Substitutions in a minibinder against a FAS1 domain-containing protein

The starting design is a 63-residue minibinder with this sequence: MRKIIARLVRIVVERIKAEPDYPNQEGTQEFVQQLAEEYGSRDVKNKEELIEYLEELAEELEQ

It sits against a FAS1 domain-containing protein from fabids, whose sequence here may be a single domain: MFMIFLVLLILSFSESKRTPQVTTRANGGVDDHTDLESAIMEMRSNSYHGFAILLQMLDHTWQPTGTSLTFFVPSDSELSQHPILAYRLQTFLLSHAMPMSLQFNDLVHFPNGTLVPSAQPNRMIRIRNRGRGEFFVNNARIVAPNVCLNSSVKCHGIDKVINYA

Computed backbone of the complex, before any changes:
């Protein structure tokens, strides 16, 4: 059921893109990294390779440069159990995001039961906040807060793919 | 927190404007109810009044 996903990976491999923005770093990094590309590198550095690949496949077709986002990133093993059809990839990724930049310290200010819009227009995320060790976005627990912090695109590792009613 | 809430309200307003009818999605209705409980309610009868309420709330939260 994920053959279309695999074909998309092969067909949509990312090369050097147009330089949508320049973030100059003294460490000799690539000058054409966007905030999304910075978050993708942080995901890979923290072993969230599957989600990073999915984002790389989509990043030049849907996201305006400089958009502030927060991703909730399932583990690679969890993603392998949830095949994603190519035409549903954007919905999947946007359903794992909030449309603003929120570190974990920002998230814990939401009271338990708060609804927050996801980046997918027809979906809302319900916060279950019972302390830093028991913080959920819908069914998914945040198990690795602040995996991405170096740009306006934040991300947090979660233990399950987010379900919507 | 006020500015975060204001930005979320404006995002939801743009989504409401994009729909042809009064929003019937349960999540949207619950989001609006949550705001009304926290920041004060208003009787709204149609989509235009809902948008006006939410835009006024966002403006207040941005101050």
């Amino acid at each position: 059921m994920f053959m279309i996903f695999l074909v998309l990976l092969i067909l949509s491999f990312s090369e050097s893109k147009r330089t949508p923005q320049v973030t100059t770093r003294a460490n000799g990094g690539v000058d054409d990294h966007t905030d999304l590309e910075s978050a993708i590198m942080e995901m890979r550095s923290n072993s969230y390779h599957g989600f990073a690949i999915l984002l790389q496949m989509l990043d030049h077709t849907w996201q305006p440069t400089g958009t502030s986002l927060t991703f909730f990133v399932p583990s690679d093993s969890e993603l392998s159990q949830h095949p994603i059809l190519a035409y549903r990839l954007q919905t999947f990724l946007l359903s794992h995001a909030m449309p603003m930049s929120l570190q974990f310290n920002d998230l814990v200010h939401f009271p338990n039961g708060t609804l927050v819009p996801s980046a997918q227009p027809n979906r809302m995320i319900r916060i279950r906040n019972r302390g830093r060790g028991e913080f959920f976005v819908n069914n998914a627990r945040i198990v690795a807060p602040n995996v991405c912090l170096n740009s306006s695109v934040k991300c947090h590792g979660i233990d399950k793919v987010i379900n919507y009613a | 927190m006020r500015k975060i809430i204001a930005r979320l309200v404006r995002i939801v307003v743009e989504r409401i404007k994009a729909e042809p009818d009064y929003p019937n999605q349960e999540g949207t209705q619950e989001f609006v109810q949550q705001l009304a409980e926290e920041y004060g309610s208003r009787d709204v009868k149609n989509k235009e009044e809902l948008i006006e309420y939410l835009e006024e709330l966002a403006e207040e939260l941005e101050q």

All structures and outcomes here are computed predictions, untested by experiment.

On the binder's first helix, Ile4, Arg7, Leu8, Ile11 and Val12 cover a nonpolar target patch formed by Pro99, Met100, Leu102, Phe110, Val116 and Pro117, while Arg15 hydrogen bonds to the target backbone. Gln25, in the following loop, meets target Asn122. From the second helix, Glu30, Phe31 and Gln34 gather around target Leu115. Each step alters the incumbent, the best design so far, and every substitution is in the binder.

What do Arg15Val, Gly27Val and Phe31Met do together? The variant ranks worse and is dropped. In the incumbent, Arg15 hydrogen bonds to the backbone of target Ser118, Gly27 grazes target Leu115 and Met124, and Phe31 rests on target Leu115 and Pro117. The variant cannot be placed reliably. Losing the hydrogen bond or the ring may matter, as may added bulk at position 27.

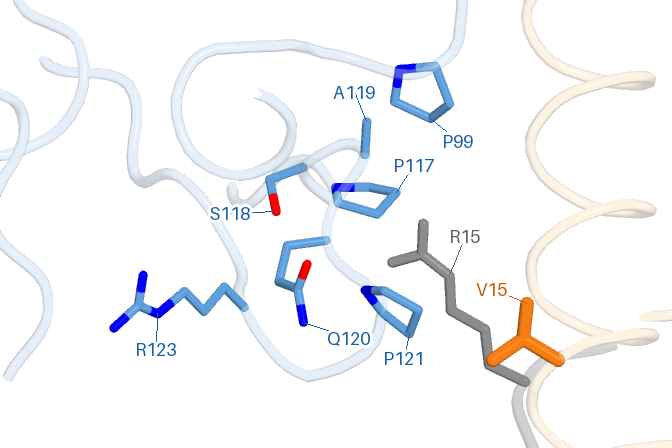
Arg15Val near target Ser118 and Pro121, with the old side chain gray, the new one orange and target residues blue. Each close-up shows one of several predicted models, with close polar atoms joined by dashes; the text goes by what most predictions agree on, which may be fewer bonds.

How does Ile4Met fare? It ranks about the same, so the incumbent stays. Ile4 lies against target Met100, Leu102 and Phe110. Methionine is also nonpolar and might serve similarly, but its pose is too uncertain to tell.

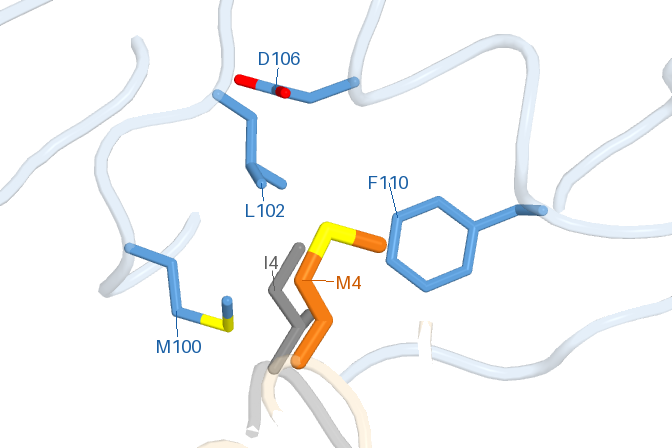
Ile4Met beside target Met100, Leu102 and Phe110.

What follows from Arg7Leu? It underperforms in silico and is set aside. Arg7 leans on target Met100, and the variant has no dependable pose. Leucine seems a natural partner for methionine, but arginine's reach or charged tip may supply something it lacks.

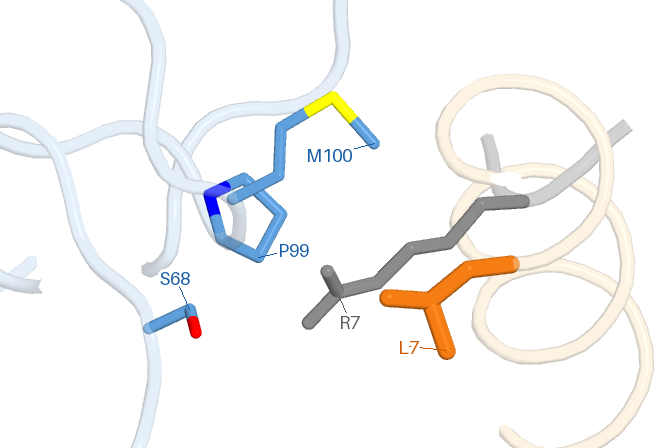
Arg7Leu near target Pro99 and Met100.

Where does Ile11Lys rank? It ranks worse, and isoleucine stays. Ile11 touches the ring of target Pro99. The variant's placement is unclear, but a flexible, charged side chain plausibly suits this nonpolar contact less well.

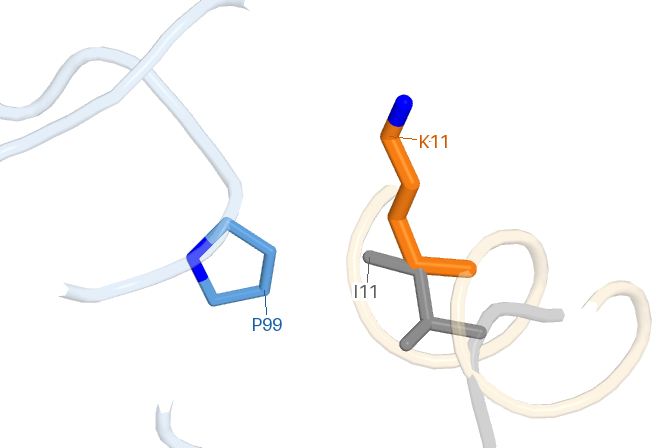
Ile11Lys next to target Pro99.

What happens with Arg15Lys, Glu30Gly and Gln34Gly? The variant is expected to be a weaker binder and is discarded. Besides Arg15's hydrogen bond, the incumbent has a salt bridge from Glu30 to target Arg126 and a hydrogen bond from Gln34 to the backbone of target Leu115. Glycines remove those two side chains and may loosen the second helix, although with three changes and no reliable pose the cause stays open.

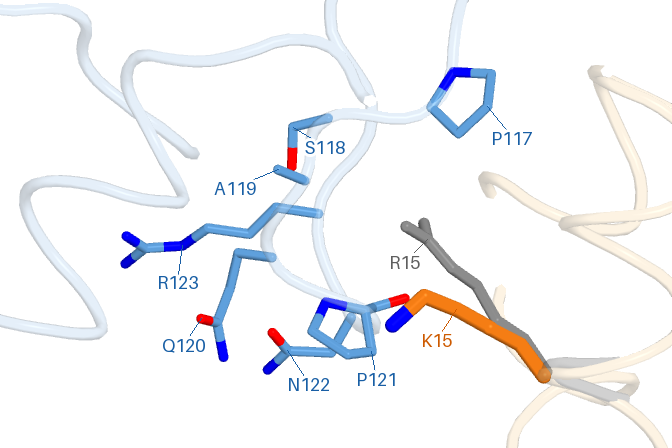
Arg15Lys near target Ser118 and Pro121.

What does Tyr22Leu do in the loop between these helices? It ranks far better and becomes the incumbent. Tyr22 has no lasting target contact, whereas leucine brushes target Pro121 and Asn122, and binder Gln25 stops packing against that asparagine. Such light contact hardly explains so large a gain. Perhaps the smaller side chain lets the loop settle more easily.

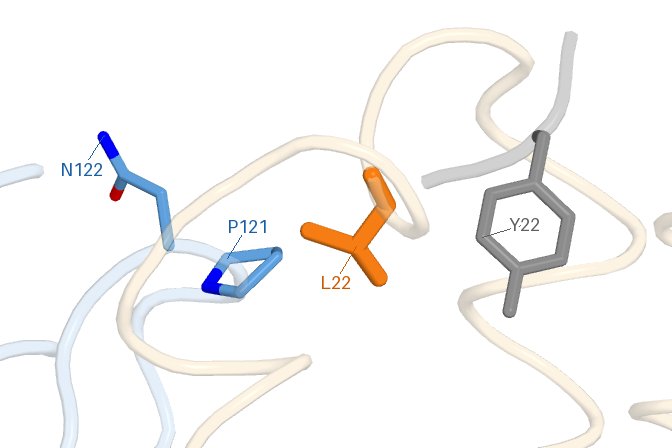
Tyr22Leu beside target Pro121 and Asn122.

How does Thr28Ile, in the second helix, compare? It underperforms by a wide margin in silico and is not kept. Thr28 skims target Met124, while isoleucine finds no consistent partner. The binder shifts, its Arg15 gaining a hydrogen bond to the backbone of target Pro121 as its Phe31 leaves target Pro117. The larger side chain may disturb how the helix sits.

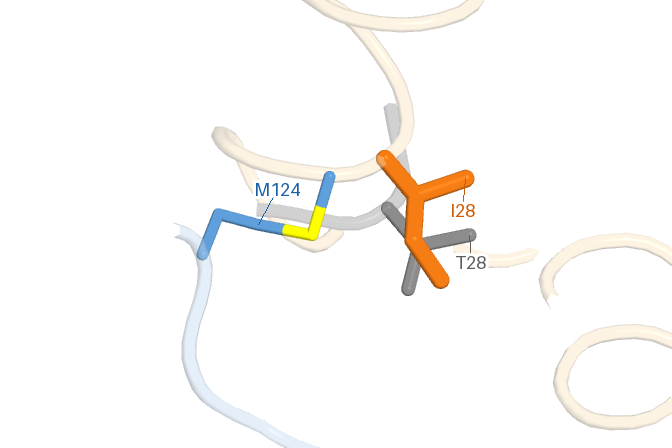
Thr28Ile with target Met124.

What comes of Phe31Tyr? It outperforms the incumbent in silico and is carried forward. Both rings lie against target Leu115, Pro117 and Met124, but the pose adjusts and binder Arg15 adds a hydrogen bond to the backbone of target Ala119. The hydroxyl may therefore help indirectly, changing the seating while the ring preserves the nonpolar packing.

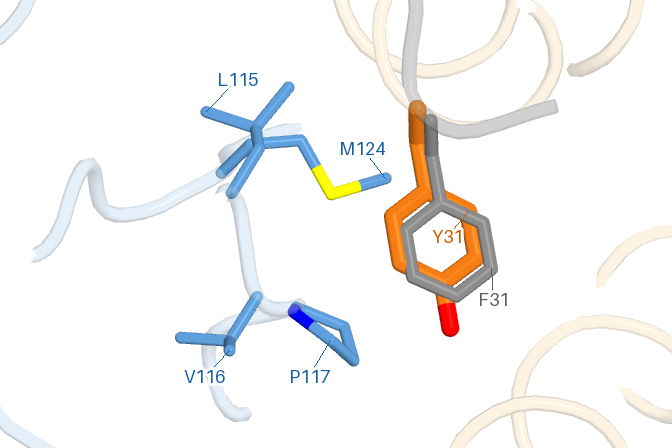
Phe31Tyr among target Leu115, Pro117 and Met124.

What about Leu8Tyr? This variant ranks far worse, so leucine remains. Leu8 nestles among target Met98, Met100, Phe110, Val116 and Pro117. Tyrosine exchanges target Met98 for Pro99, the binder moves, and its Ile4 loses target Leu102. The site probably fits a compact aliphatic group better than a long ring with a polar tip.

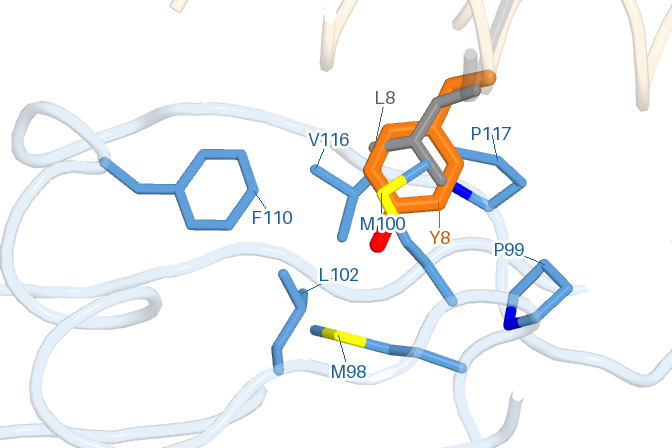
Leu8Tyr among target Met98, Met100, Phe110, Val116 and Pro117.

How does the design respond to Arg7Met? It is expected to be a much weaker binder, and arginine is retained. No trustworthy pose shows whether methionine keeps the contact with target Met100. Since leucine also loses ground here, nonpolar character alone seems insufficient, and arginine's charge or length may count.

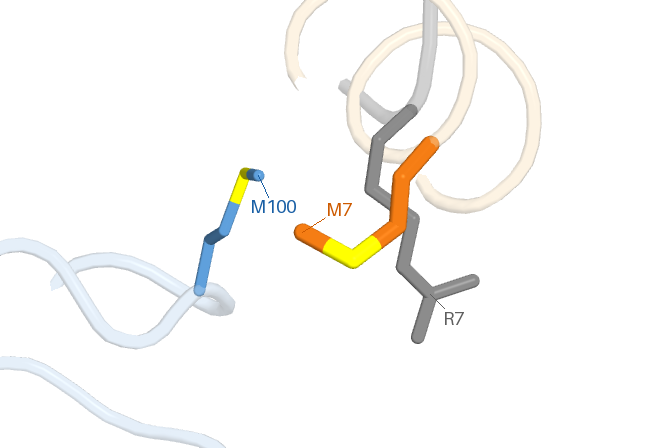
Arg7Met beside target Met100.

What is the effect of Gly27Lys? The design ranks far worse, leaving the incumbent in place. Gly27 lies just within reach of target Leu115 and Met124. The variant's placement is uncertain, but a long, charged side chain could crowd this close approach to a nonpolar surface.

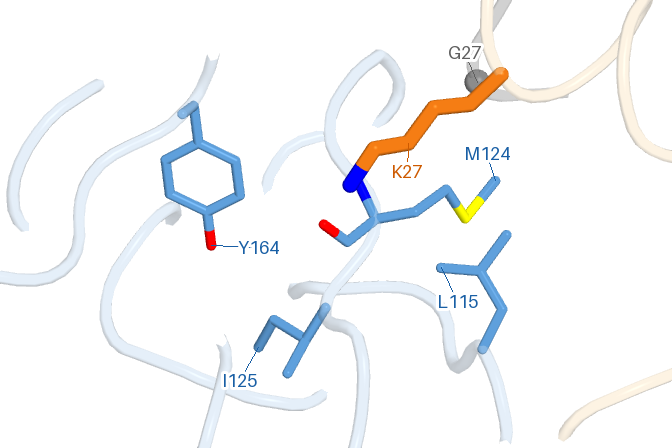
Gly27Lys near target Leu115 and Met124.

Where does Val9Ile leave the design? Its rank is essentially unchanged, and valine stays. The pose moves, but neither side chain holds a target contact from this spot on the first helix, which may be why an extra carbon matters little.

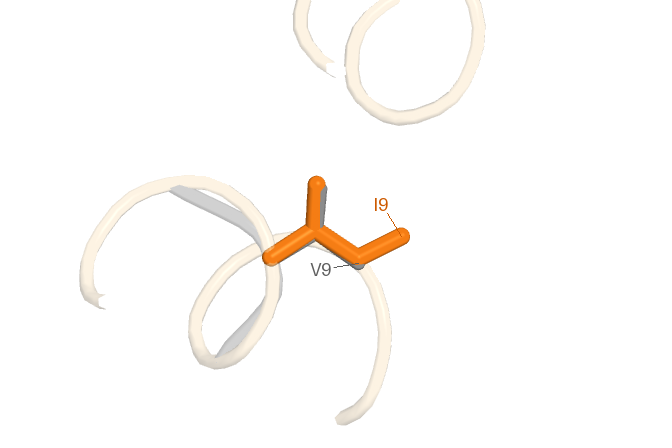
Val9Ile, with no target residue near enough to draw.

What does Leu22Gln bring? It underperforms heavily in silico and is dropped. In the current incumbent, Leu22 rests against target Pro121 and Asn122. Glutamine holds neither contact and the pose shifts, suggesting that a polar amide is a poor replacement for an aliphatic group beside the proline ring.

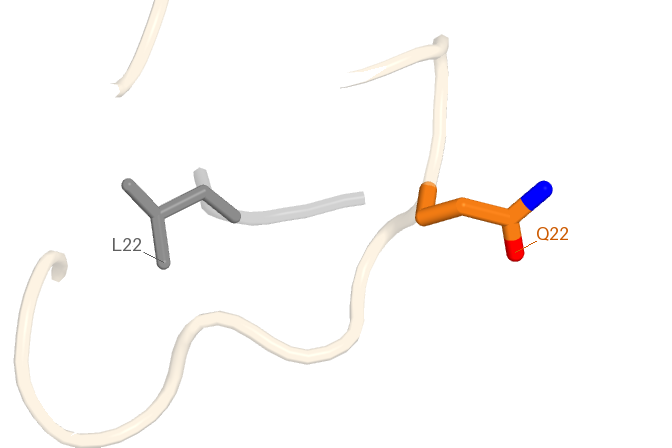
Leu22Gln, with no target residue within drawing distance.

How do Arg15Glu, Leu22Ala and Glu30Ala fare as one step? They rank far worse, and none is kept. In the incumbent, Arg15 bonds to the backbone of target Ser118 and Ala119, Leu22 covers target Pro121 and Asn122, and Glu30 now only grazes target Leu115 and Arg126. Glutamate cannot donate arginine's hydrogen bonds, and alanine has little reach. Either could contribute, but no reliable pose emerges and the effects cannot be separated.

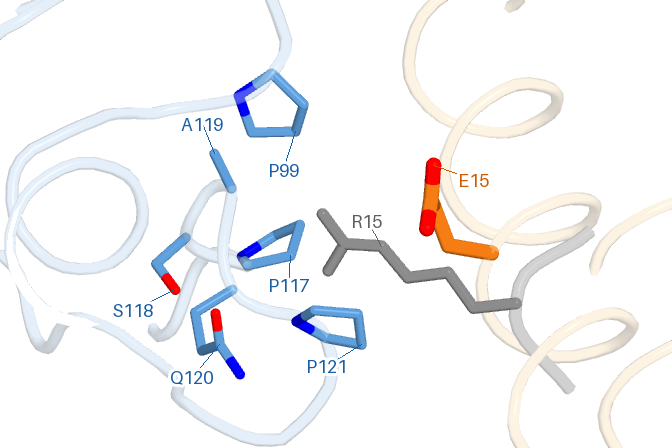
Arg15Glu near target Ser118, Ala119 and Pro121.

What results from Leu22Ile, Gln25Glu and Glu37Asp? The combination ranks better and takes over as incumbent. Ile22 keeps the contacts with target Pro121 and Asn122, and Glu25 settles against that asparagine, which Gln25 only brushes. Binder position 37 has no steady partner either way. The pose shifts, and binder Arg15 gives up its bond to target Ala119. Closer loop packing may explain the gain, but no single substitution can be credited.

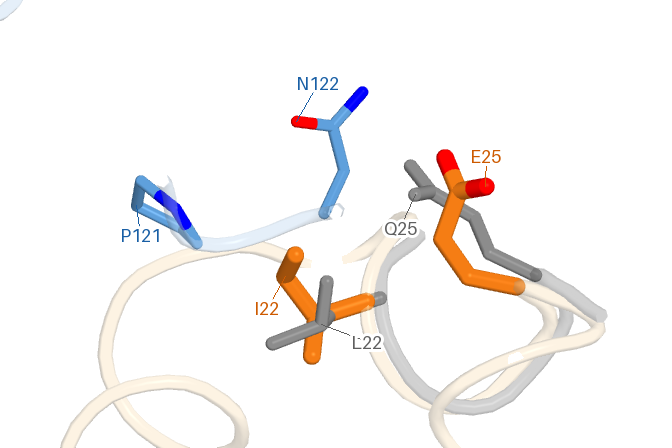
Leu22Ile and Gln25Glu beside target Pro121 and Asn122.

How do Ile11Val, Ile22Leu and Thr28Ile compare? A much weaker binder is expected, so the incumbent stands. Val11 still meets target Pro99 and Ile28 still skims target Met124, but Leu22 loses hold of target Pro121 and Asn122. Binder Ile4 picks up target Asp106, while binder Leu8 loses target Met98. Its earlier result makes Thr28Ile a suspect, though this step does not isolate it.

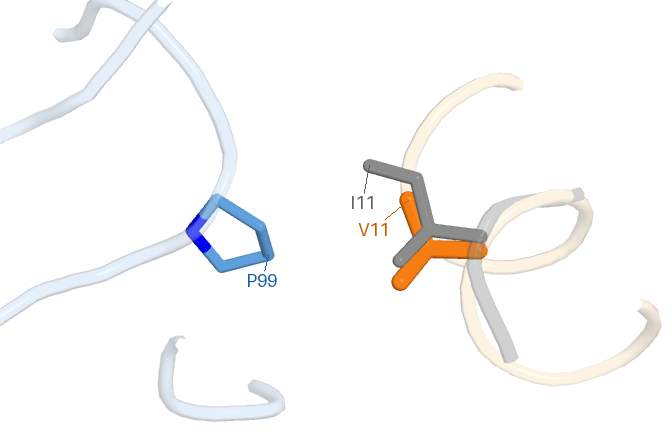
Ile11Val next to target Pro99.

What does Thr28Ile do alone in this incumbent? It again ranks far worse and is discarded. Threonine touches target Met124 only lightly, and the variant cannot be placed with confidence, so contacts leave the loss unexplained. Threonine's smaller size or its hydroxyl may support the binder's local shape.

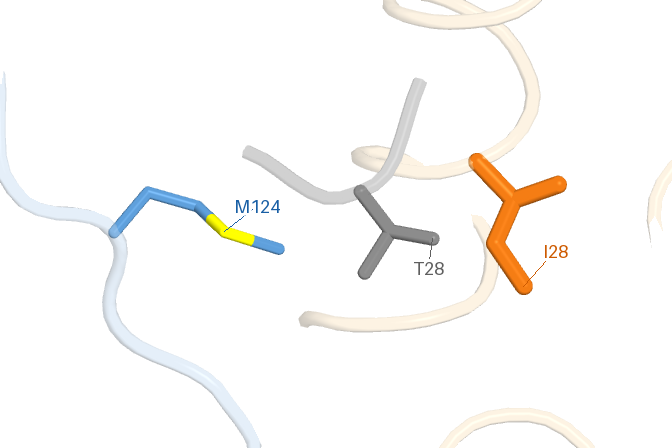
Thr28Ile near target Met124, overlaid on the earlier design's pose.

The best design overall carries Tyr22Ile, Gln25Glu, Phe31Tyr and Glu37Asp. It ranks far better than the start and has a confidently predicted interface. Its sequence is: MRKIIARLVRIVVERIKAEPDIPNEEGTQEYVQQLADEYGSRDVKNKEELIEYLEELAEELEQ

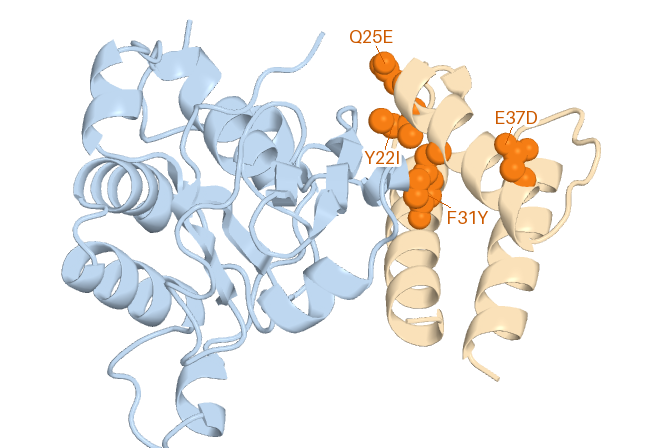
The final complex, with the target pale blue, the binder pale orange and side chains that differ from the start as orange spheres.

For this target, the predictions favor a first helix with nonpolar side chains at binder positions 4, 8, 11 and 12, notably leucine at 8 against target Met98, Met100, Phe110, Val116 and Pro117. They favor arginine at binder position 7, leucine or isoleucine at 22 beside target Pro121, and tyrosine at 31 over target Leu115, Pro117 and Met124. Around this core, binder Arg15 and Gln34 bond to the target backbone, Glu30 pairs with target Arg126, and Glu25 meets target Asn122, although these four positions are tested only in combinations. The predictions argue against leucine or methionine at binder position 7, tyrosine at 8, lysine at 11 or 27, tyrosine or glutamine at 22, and isoleucine at 28.